# Reshaping an antibody interface against a halobacterial zinc finger protein

The target is a small CPxCG-related zinc finger protein from Halobacteria: MRSAPAPTDPDPVAEVACPECDAPVAVSVPDREAEPTVRPYVAAFGDHSVARCSAGHEFWVYYC

The starting binder is an antibody Fv: VH: EVQLVQSGAEVKKPGASVKVSCKASGYTSTNFSIHWVRQAPGQGLEWIGYIKFKTGGTTYRRKFQGRVTMTADTSTSTVYMELSSLRSEDTAVYYCARNSDDPELKTYWGQGTLVTVSS VL: DVQVTQSPSSLSASVGDRVTITCRSSQSLLLSNNVNALSWYLHKPGKAPQLLIYEASRRVSGVPDRFSGSGSGTDFTLTISSLQPEDFATYYCQQSLKSPVTFGQGTKVEIK

Computed backbone of the complex, before any changes:
């Protein structure tokens, strides 16, 4: 949504939905244009980050 | 349902290039990557790299850096993998694959494309 | 790079036999929640690889329950409890901990 961040801004975040309960979760992204996908399991391809929702569900975040 | 359909078999001489296509259909989001995996005769599966369909961003395995180029044409829903400076050891079946968005299916694979490199 | 190595390279078995294939990783595939980034595939000539097991021990929907996976960390096993004629194929383990994605060299299972 936003243009490029200012030089000292913190890393951009995106909002994803927990794949188990749909709770919103903020995750760090490499840039503002990243469109992460989430899975309740470790996928066959792609590097992942781990995230956790407020209910304690762990899930994996992929940046395509 | 997502399907990946690849171009047909190719026969090439050493030193030539080959360009294999992988046409995607049945997806609802363009936010996916196409990974390429090959299998040489009598050998195991070998990951080559991937391309992000929407942006064209690529990551290649170091072994293939400088010889492989992947491109995406979103208007035709097709990605391409081009391998240059072919050698006999590049003879293999080349597959495109992606992660499924459906948690029960896990992956989609193309049918494979045989590339034969011979004198 | 993470390397995975399978054993044996090939085996022959009869219908009804219990078959065991092992996979060893050069690095632990264990993630923070006791999930292992290890998958098993079945591959027949002329077909695309078919995913059987993910996260070391979880069966993909529709895969017969005679296929099971076990192990954690660096040592993993695929077991076929009662081999069927359609199970002759080459089996691969695959790590998905980090790029580059790597596969074992394969285990060819032949039916006597």
């Amino acid at each position: 949504m936003r243009s490029a961040p200012a030089p000292t801004d913190p890393d951009p975040v995106a909002e994803v939905a927990c794949p188990e309960c749909d709770a919103p979760v903020a995750v760090s992204v490499p840039d503002r244009e990243a469109e992460p996908t989430v899975r309740p399991y470790v996928a066959a391809f792609g590097d992942h980050s781990v995230a956790r929702c407020s209910a304690g569900h762990e899930f994996w975040v992929y940046y395509c | 349902e997502v399907q990946l359909v690849q171009s047909g078999a190719e026969v090439k001489k050493p030193g030539a290039s080959v360009k294999v296509s992988c046409k995607a259909s049945g997806y609802t989001s363009t936010n996916f990557s196409i990974h390429w995996v090959r299998q040489a005769p009598g050998q195991g599966l070998e990951w080559i790299g991937y391309i992000k369909f929407k942006t064209g961003g690529t990551t290649y395995r170091r072994k293939f850096q400088g010889r492989v180029t992947m491109t995406a044409d979103t208007s035709t829903s097709t990605v391409y993998m081009e391998l240059s400076s072919l050698r006999s050891e590049d003879t293999a079946v080349y597959y495109c694959a992606r992660n499924s968005d459906d948690p029960e299916l896990k992956t989609y694979w193309g049918q494979g494309t045989l590339v034969t490199v011979s004198s | 790079d993470v390397q995975v190595t399978q054993s044996p390279s090939s085996l022959s078995a009869s219908v009804g036999d219990r078959v065991t294939i092992t996979c060893r990783s050069s690095q632990s595939l264990l993630l923070s929640n006791n999930v292992n980034a290890l998958s098993w595939y079945l591959h027949k000539p002329g077909k695309a690889p078919q995913l059987l097991i993910y996260e070391a021990s979880r069966r993909v929907s529709g895969v017969p329950d005679r296929f099971s996976g076990s192990g954690s960390g660096t040592d993993f096993t695929l077991t076929i409890s009662s081999l069927q004629p359609e199970d002759f194929a080459t089996y691969y383990c695959q790590q998905s901990l980090k790029s580059p994605v790597t596969f074992g060299q394969g285990t060819k299972v032949e039916i006597k």

The site centres on the target loop from P40 to H48. Target F45 sits among VH H35, W47, A97 and W109, Y41 lies against both antibody chains, and the loop's backbone hydrogen-bonds to the CDRs. Target E35 and R39 face VH, while E58 and W60 face VL.

Binder residues are labelled VH or VL and numbered sequentially along each chain. Every structure and effect on binding described here comes from computation, not experiment.

## 1. VH N31L

The VH N31L variant outperforms the starting design in predicted binding. In CDR-H1, the asparagine rests against target E35 and hydrogen-bonds to its backbone. Leucine gives up that bond but touches both E35 and T37, suggesting that broader nonpolar contact is worth more here. This variant becomes the baseline.

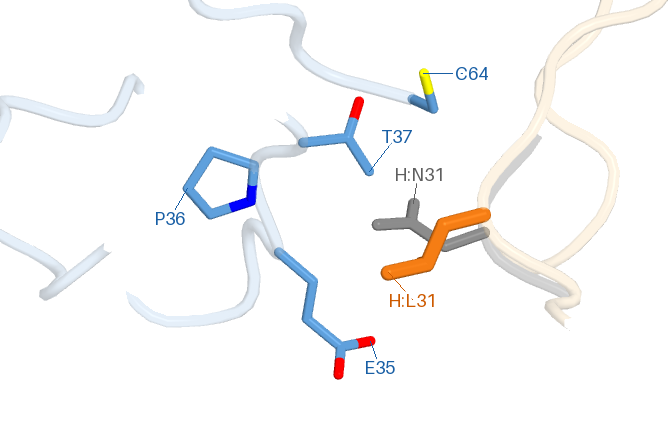
VH N31L near target E35 and T37, with the old side chain gray, the new one orange and target residues blue. Dashes in these pictures mark polar contacts in a single prediction; a bond that most other predictions lack is treated as absent in the text.

## 2. VH D102M

Grafting VH D102M onto the baseline leaves its predicted grip essentially unchanged. The CDR-H3 aspartate only grazes target Y41, whereas methionine lies against P19, R39 and P40. Meanwhile, VH D101 loses its salt bridge to target R39, so gain and loss may cancel. The replacement is not kept.

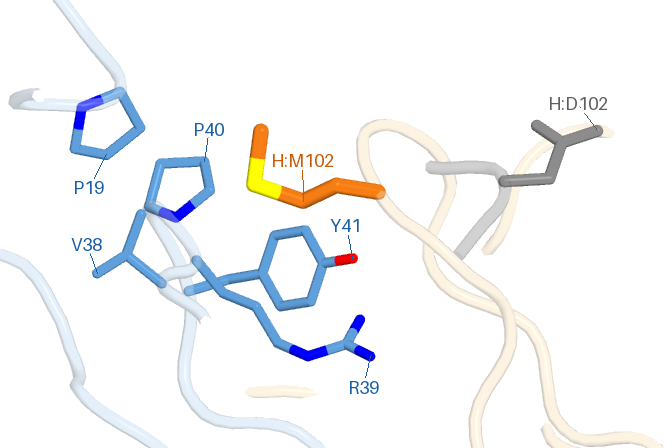
VH D102M near target P19, R39, P40 and Y41, with the old binder superposed on the new pose.

## 3. VL E55V

VL E55V against the baseline: a large advantage to the baseline in predicted binding. The CDR-L2 glutamate contacts target Y41 and hydrogen-bonds to the V42 backbone. Valine's short, nonpolar side chain cannot make that bond, a plausible cause, but the variant cannot be placed reliably enough to read its contacts. Glutamate stays.

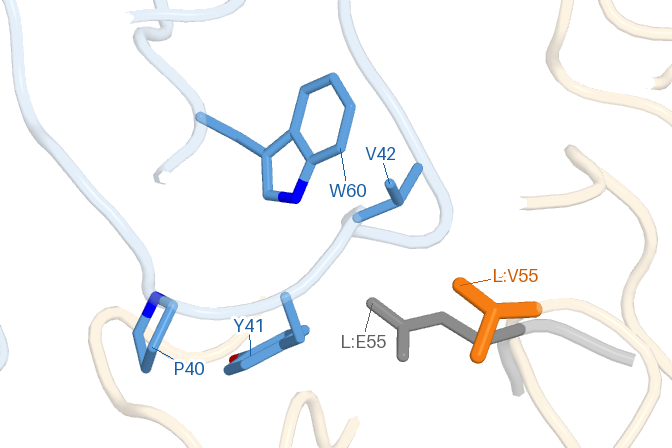
VL E55V near target Y41 and V42, with the variant superposed on the earlier design's pose.

## 4. VH P103R

The modelled grip of the VH P103R variant tightens. Proline at this CDR-H3 position merely brushes target Y41. Arginine reaches the P19 backbone with a hydrogen bond and E20 with a salt bridge, so its length and charge probably both help.

Elsewhere, VH Y50 gains a hydrogen bond to target D47, VH N99 bonds to the target A44 backbone, and VH L105 meets target A43. The baseline now carries VH N31L and P103R.

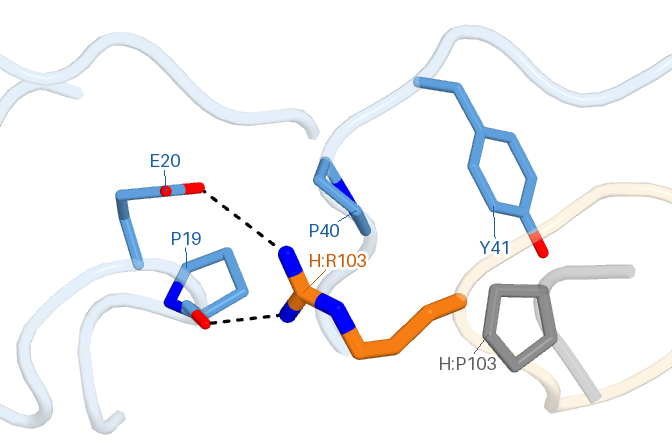
VH P103R beside target P19, E20 and Y41.

## 5. VH Y50N

If you make VH Y50N, predicted binding stays about where it is. The shorter asparagine loses the CDR-H2 tyrosine's hydrogen bond to target D47 and finds no lasting partner on the target. The VL S99 backbone picks up a bond to D47, which may compensate. The baseline stands.

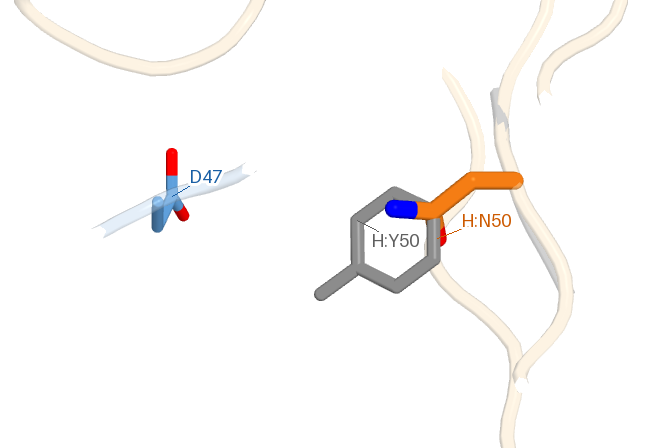
VH Y50N beside target D47.

## 6. VH Y50F

The VH Y50F variant roughly parallels the baseline in predicted binding. Phenylalanine keeps the ring but, without the hydroxyl, makes no persistent target contact. Again the VL S99 backbone bonds to target D47 instead. The tyrosine's bond appears dispensable, though removing it offers nothing, and tyrosine stays.

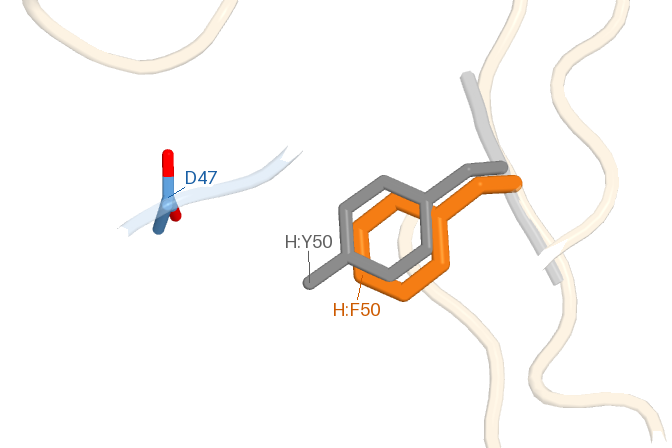
VH Y50F beside target D47.

## 7. VH R103E

Introducing VH R103E loosens the baseline's predicted grip. Glutamate loses arginine's bonds to target P19 and E20 and holds no stable contact of its own; its charge probably sits poorly near E20. The bonds from VH Y50 to target D47 and from VH N99 to target A44 also disappear. Arginine is retained.

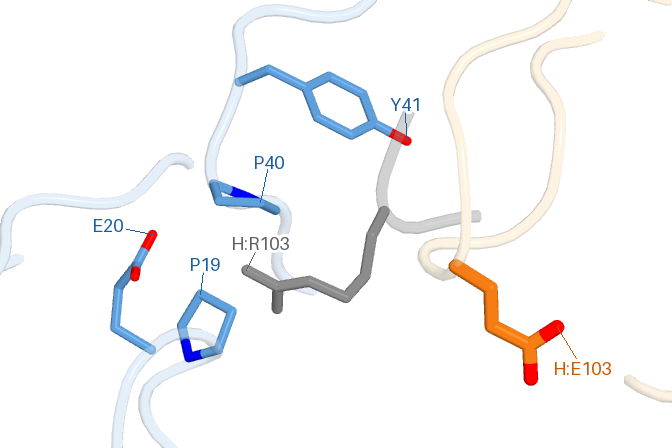
VH R103E near target P19 and E20.

## 8. VH F32M

Between VH F32M and the baseline, predicted binding favors the baseline. This CDR-H1 residue is peripheral either way: phenylalanine skims target C64, and methionine skims R39 and C64. However, VH L31 comes away from target E35 and T37, and VH D101 loses its salt bridge, although VH K54 gains packing against E35. The ring, which stays, may support its neighbours.

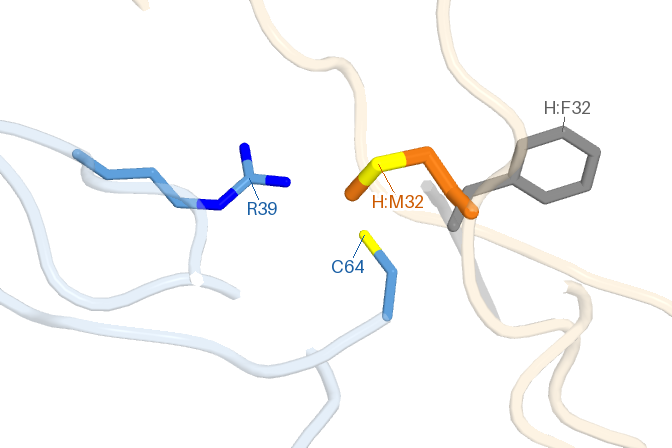
VH F32M near target R39 and C64.

## 9. VH N99D

The computed grip of the VH N99D variant loosens. Like the CDR-H3 asparagine, aspartate touches target A43 and F45 and bonds to the A44 and F45 backbone, so these contacts do not explain the drop. A charge in this close-packed spot may be costly to desolvate. Surrounding contacts also shift, with VH T107 leaving target F45. Asparagine stays.

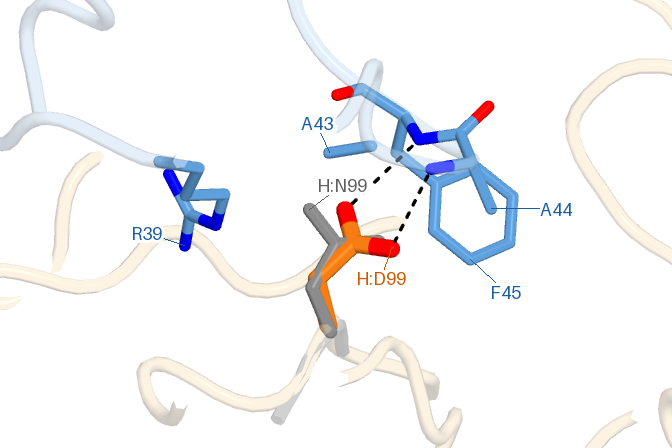
VH N99D beside target A43, A44 and F45.

## 10. VL Q94W

Make VL Q94W, and predicted binding falls sharply. Tryptophan preserves the CDR-L3 glutamine's hydrogen bond to the target A44 backbone and adds packing there. Yet VH L105 loses target A44 and VL L31 loses target V42, while other contacts form. The bulky indole plausibly disturbs the loop's seating between the chains, and it is not kept.

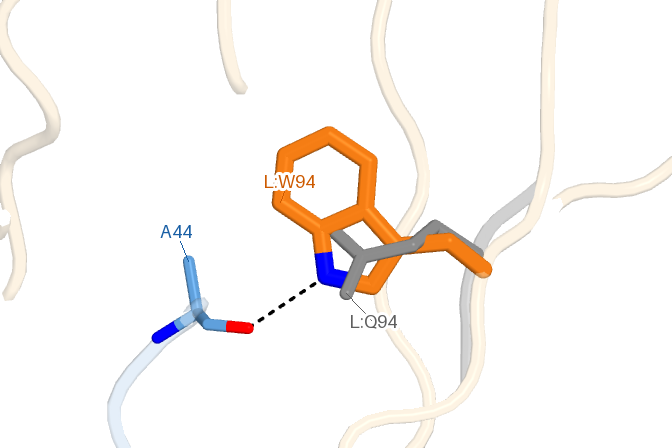
VL Q94W beside target A44.

## 11. VL E55L

The VL E55L variant underperforms the baseline in predicted binding. Leucine still lies against target Y41 but cannot bond to the V42 backbone, and new contacts from VL R58 to Y41 do not rescue it. Both nonpolar replacements thus point to the value of that bond; leucine may suffer less than valine because it reaches farther. Glutamate remains.

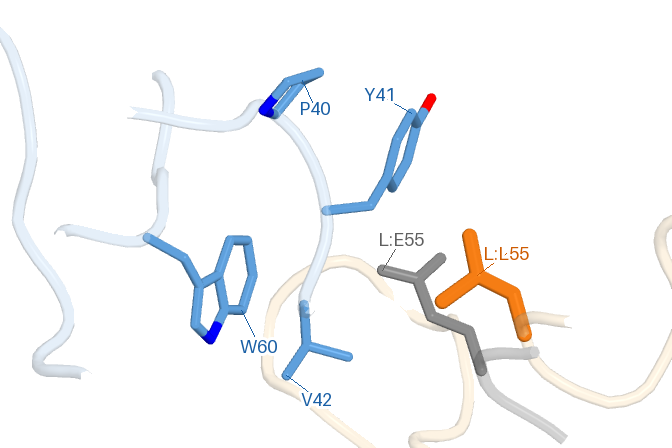
VL E55L near target Y41 and V42.

## 12. VH N99S

Grafting VH N99S onto the baseline greatly loosens its modelled grip. Serine keeps the hydrogen bond to the target F45 backbone but loses the bond to A44 and the packing against A43 and F45. Taken with aspartate, this suggests the position needs both asparagine's reach and its neutral amide. The baseline is unchanged.

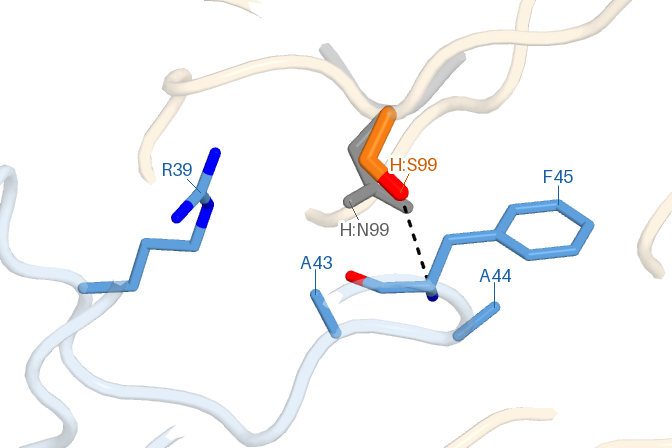
VH N99S beside target A43, A44 and F45.

## 13. VL Y54G

VL Y54G against the baseline: roughly a tie in predicted binding. Glycine removes the framework tyrosine's contact with target Y41, and some polar contacts elsewhere go too, including the VH D101 salt bridge. VH R103 settles against target P19 and P40, perhaps offsetting the losses. The replacement is not carried forward.

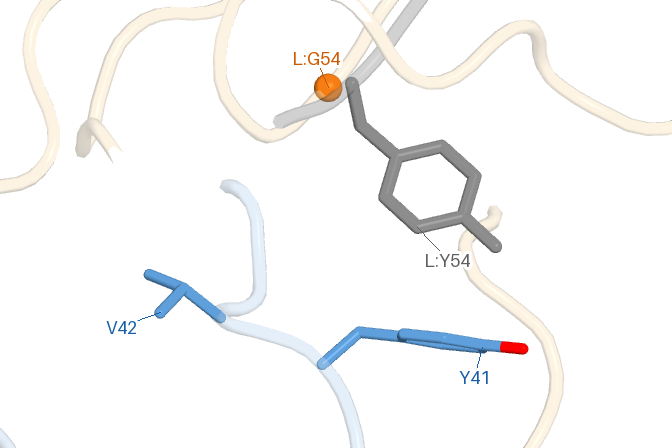
VL Y54G near target Y41 and V42.

## 14. VH S100Q

The predicted grip of the VH S100Q variant loosens markedly. This CDR-H3 position keeps its backbone hydrogen bond to target R39, and glutamine adds contact with Y41. But VH N99, D101 and L105 lose contacts with target A43, R39 and A44, respectively. The longer side chain probably crowds the fit of CDR-H3, and serine stays.

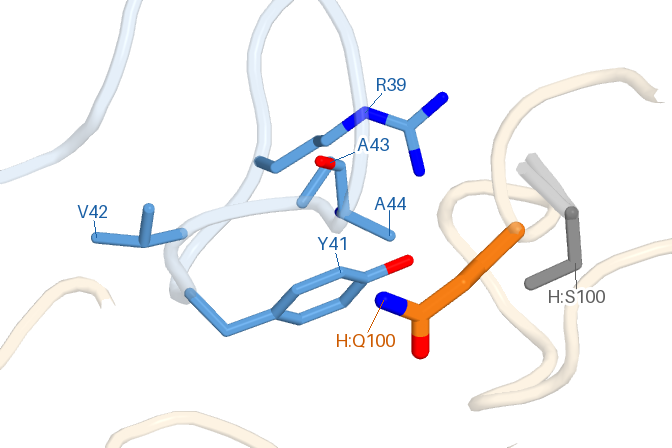
VH S100Q among target R39, Y41, A43 and A44.

## 15. VL Q94F

If you make VL Q94F, predicted binding drops steeply. Phenylalanine presses against target A44 and F45 but loses glutamine's bond to the A44 backbone, and VH N99 loses its bond there too. Since tryptophan keeps a bond and also fares badly, aromatic bulk is the likelier shared problem. Glutamine is retained.

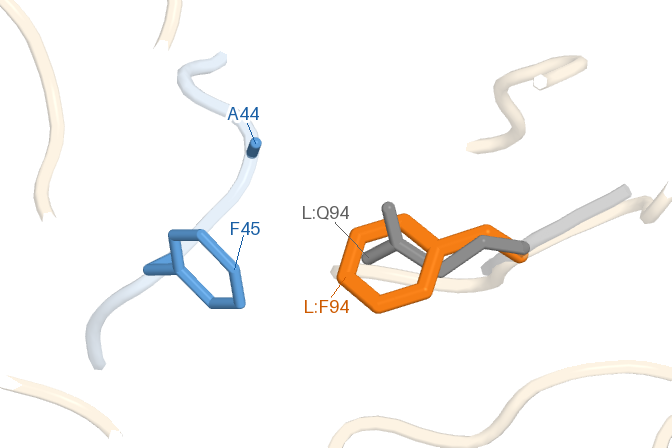
VL Q94F beside target A44 and F45.

## The resulting design and what the target wants

The best design carries VH N31L and P103R: VH: EVQLVQSGAEVKKPGASVKVSCKASGYTSTLFSIHWVRQAPGQGLEWIGYIKFKTGGTTYRRKFQGRVTMTADTSTSTVYMELSSLRSEDTAVYYCARNSDDRELKTYWGQGTLVTVSS VL: DVQVTQSPSSLSASVGDRVTITCRSSQSLLLSNNVNALSWYLHKPGKAPQLLIYEASRRVSGVPDRFSGSGSGTDFTLTISSLQPEDFATYYCQQSLKSPVTFGQGTKVEIK

It is predicted to bind better than the starting Fv, with moderate confidence in the modelled interface.

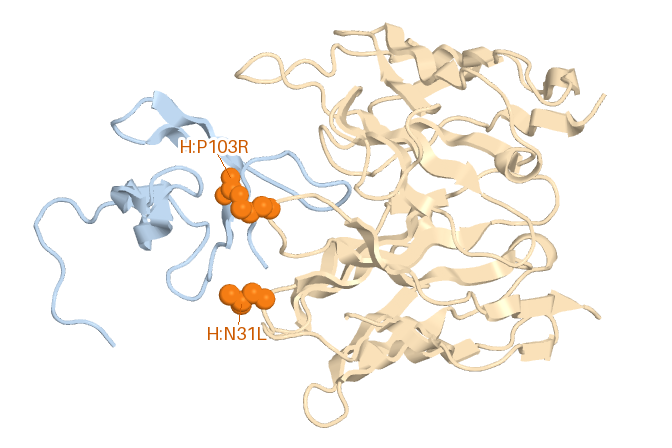
The whole final complex, with the target pale blue, the binder pale orange and the replaced side chains as orange spheres.

The predictions favor a binder that surrounds target F45 and meets the loop's backbone with well-sized polar side chains: asparagine at VH 99 for target A44 and F45, glutamine at VL 94 for A44, and glutamate at VL 55 for V42. Around that core, they favor leucine at VH 31 against target E35 and T37, and arginine at VH 103 reaching P19 and E20. A small serine at VH 100 and phenylalanine at VH 32 appear to preserve the fit, while VH 50, VH 102 and VL 54 tolerate the replacements tried.

They disfavor acidic residues at VH 99 or 103, a shorter side chain at VH 99, nonpolar residues at VL 55, and extra bulk at VL 94 or VH 100, even when that bulk adds contact with the target.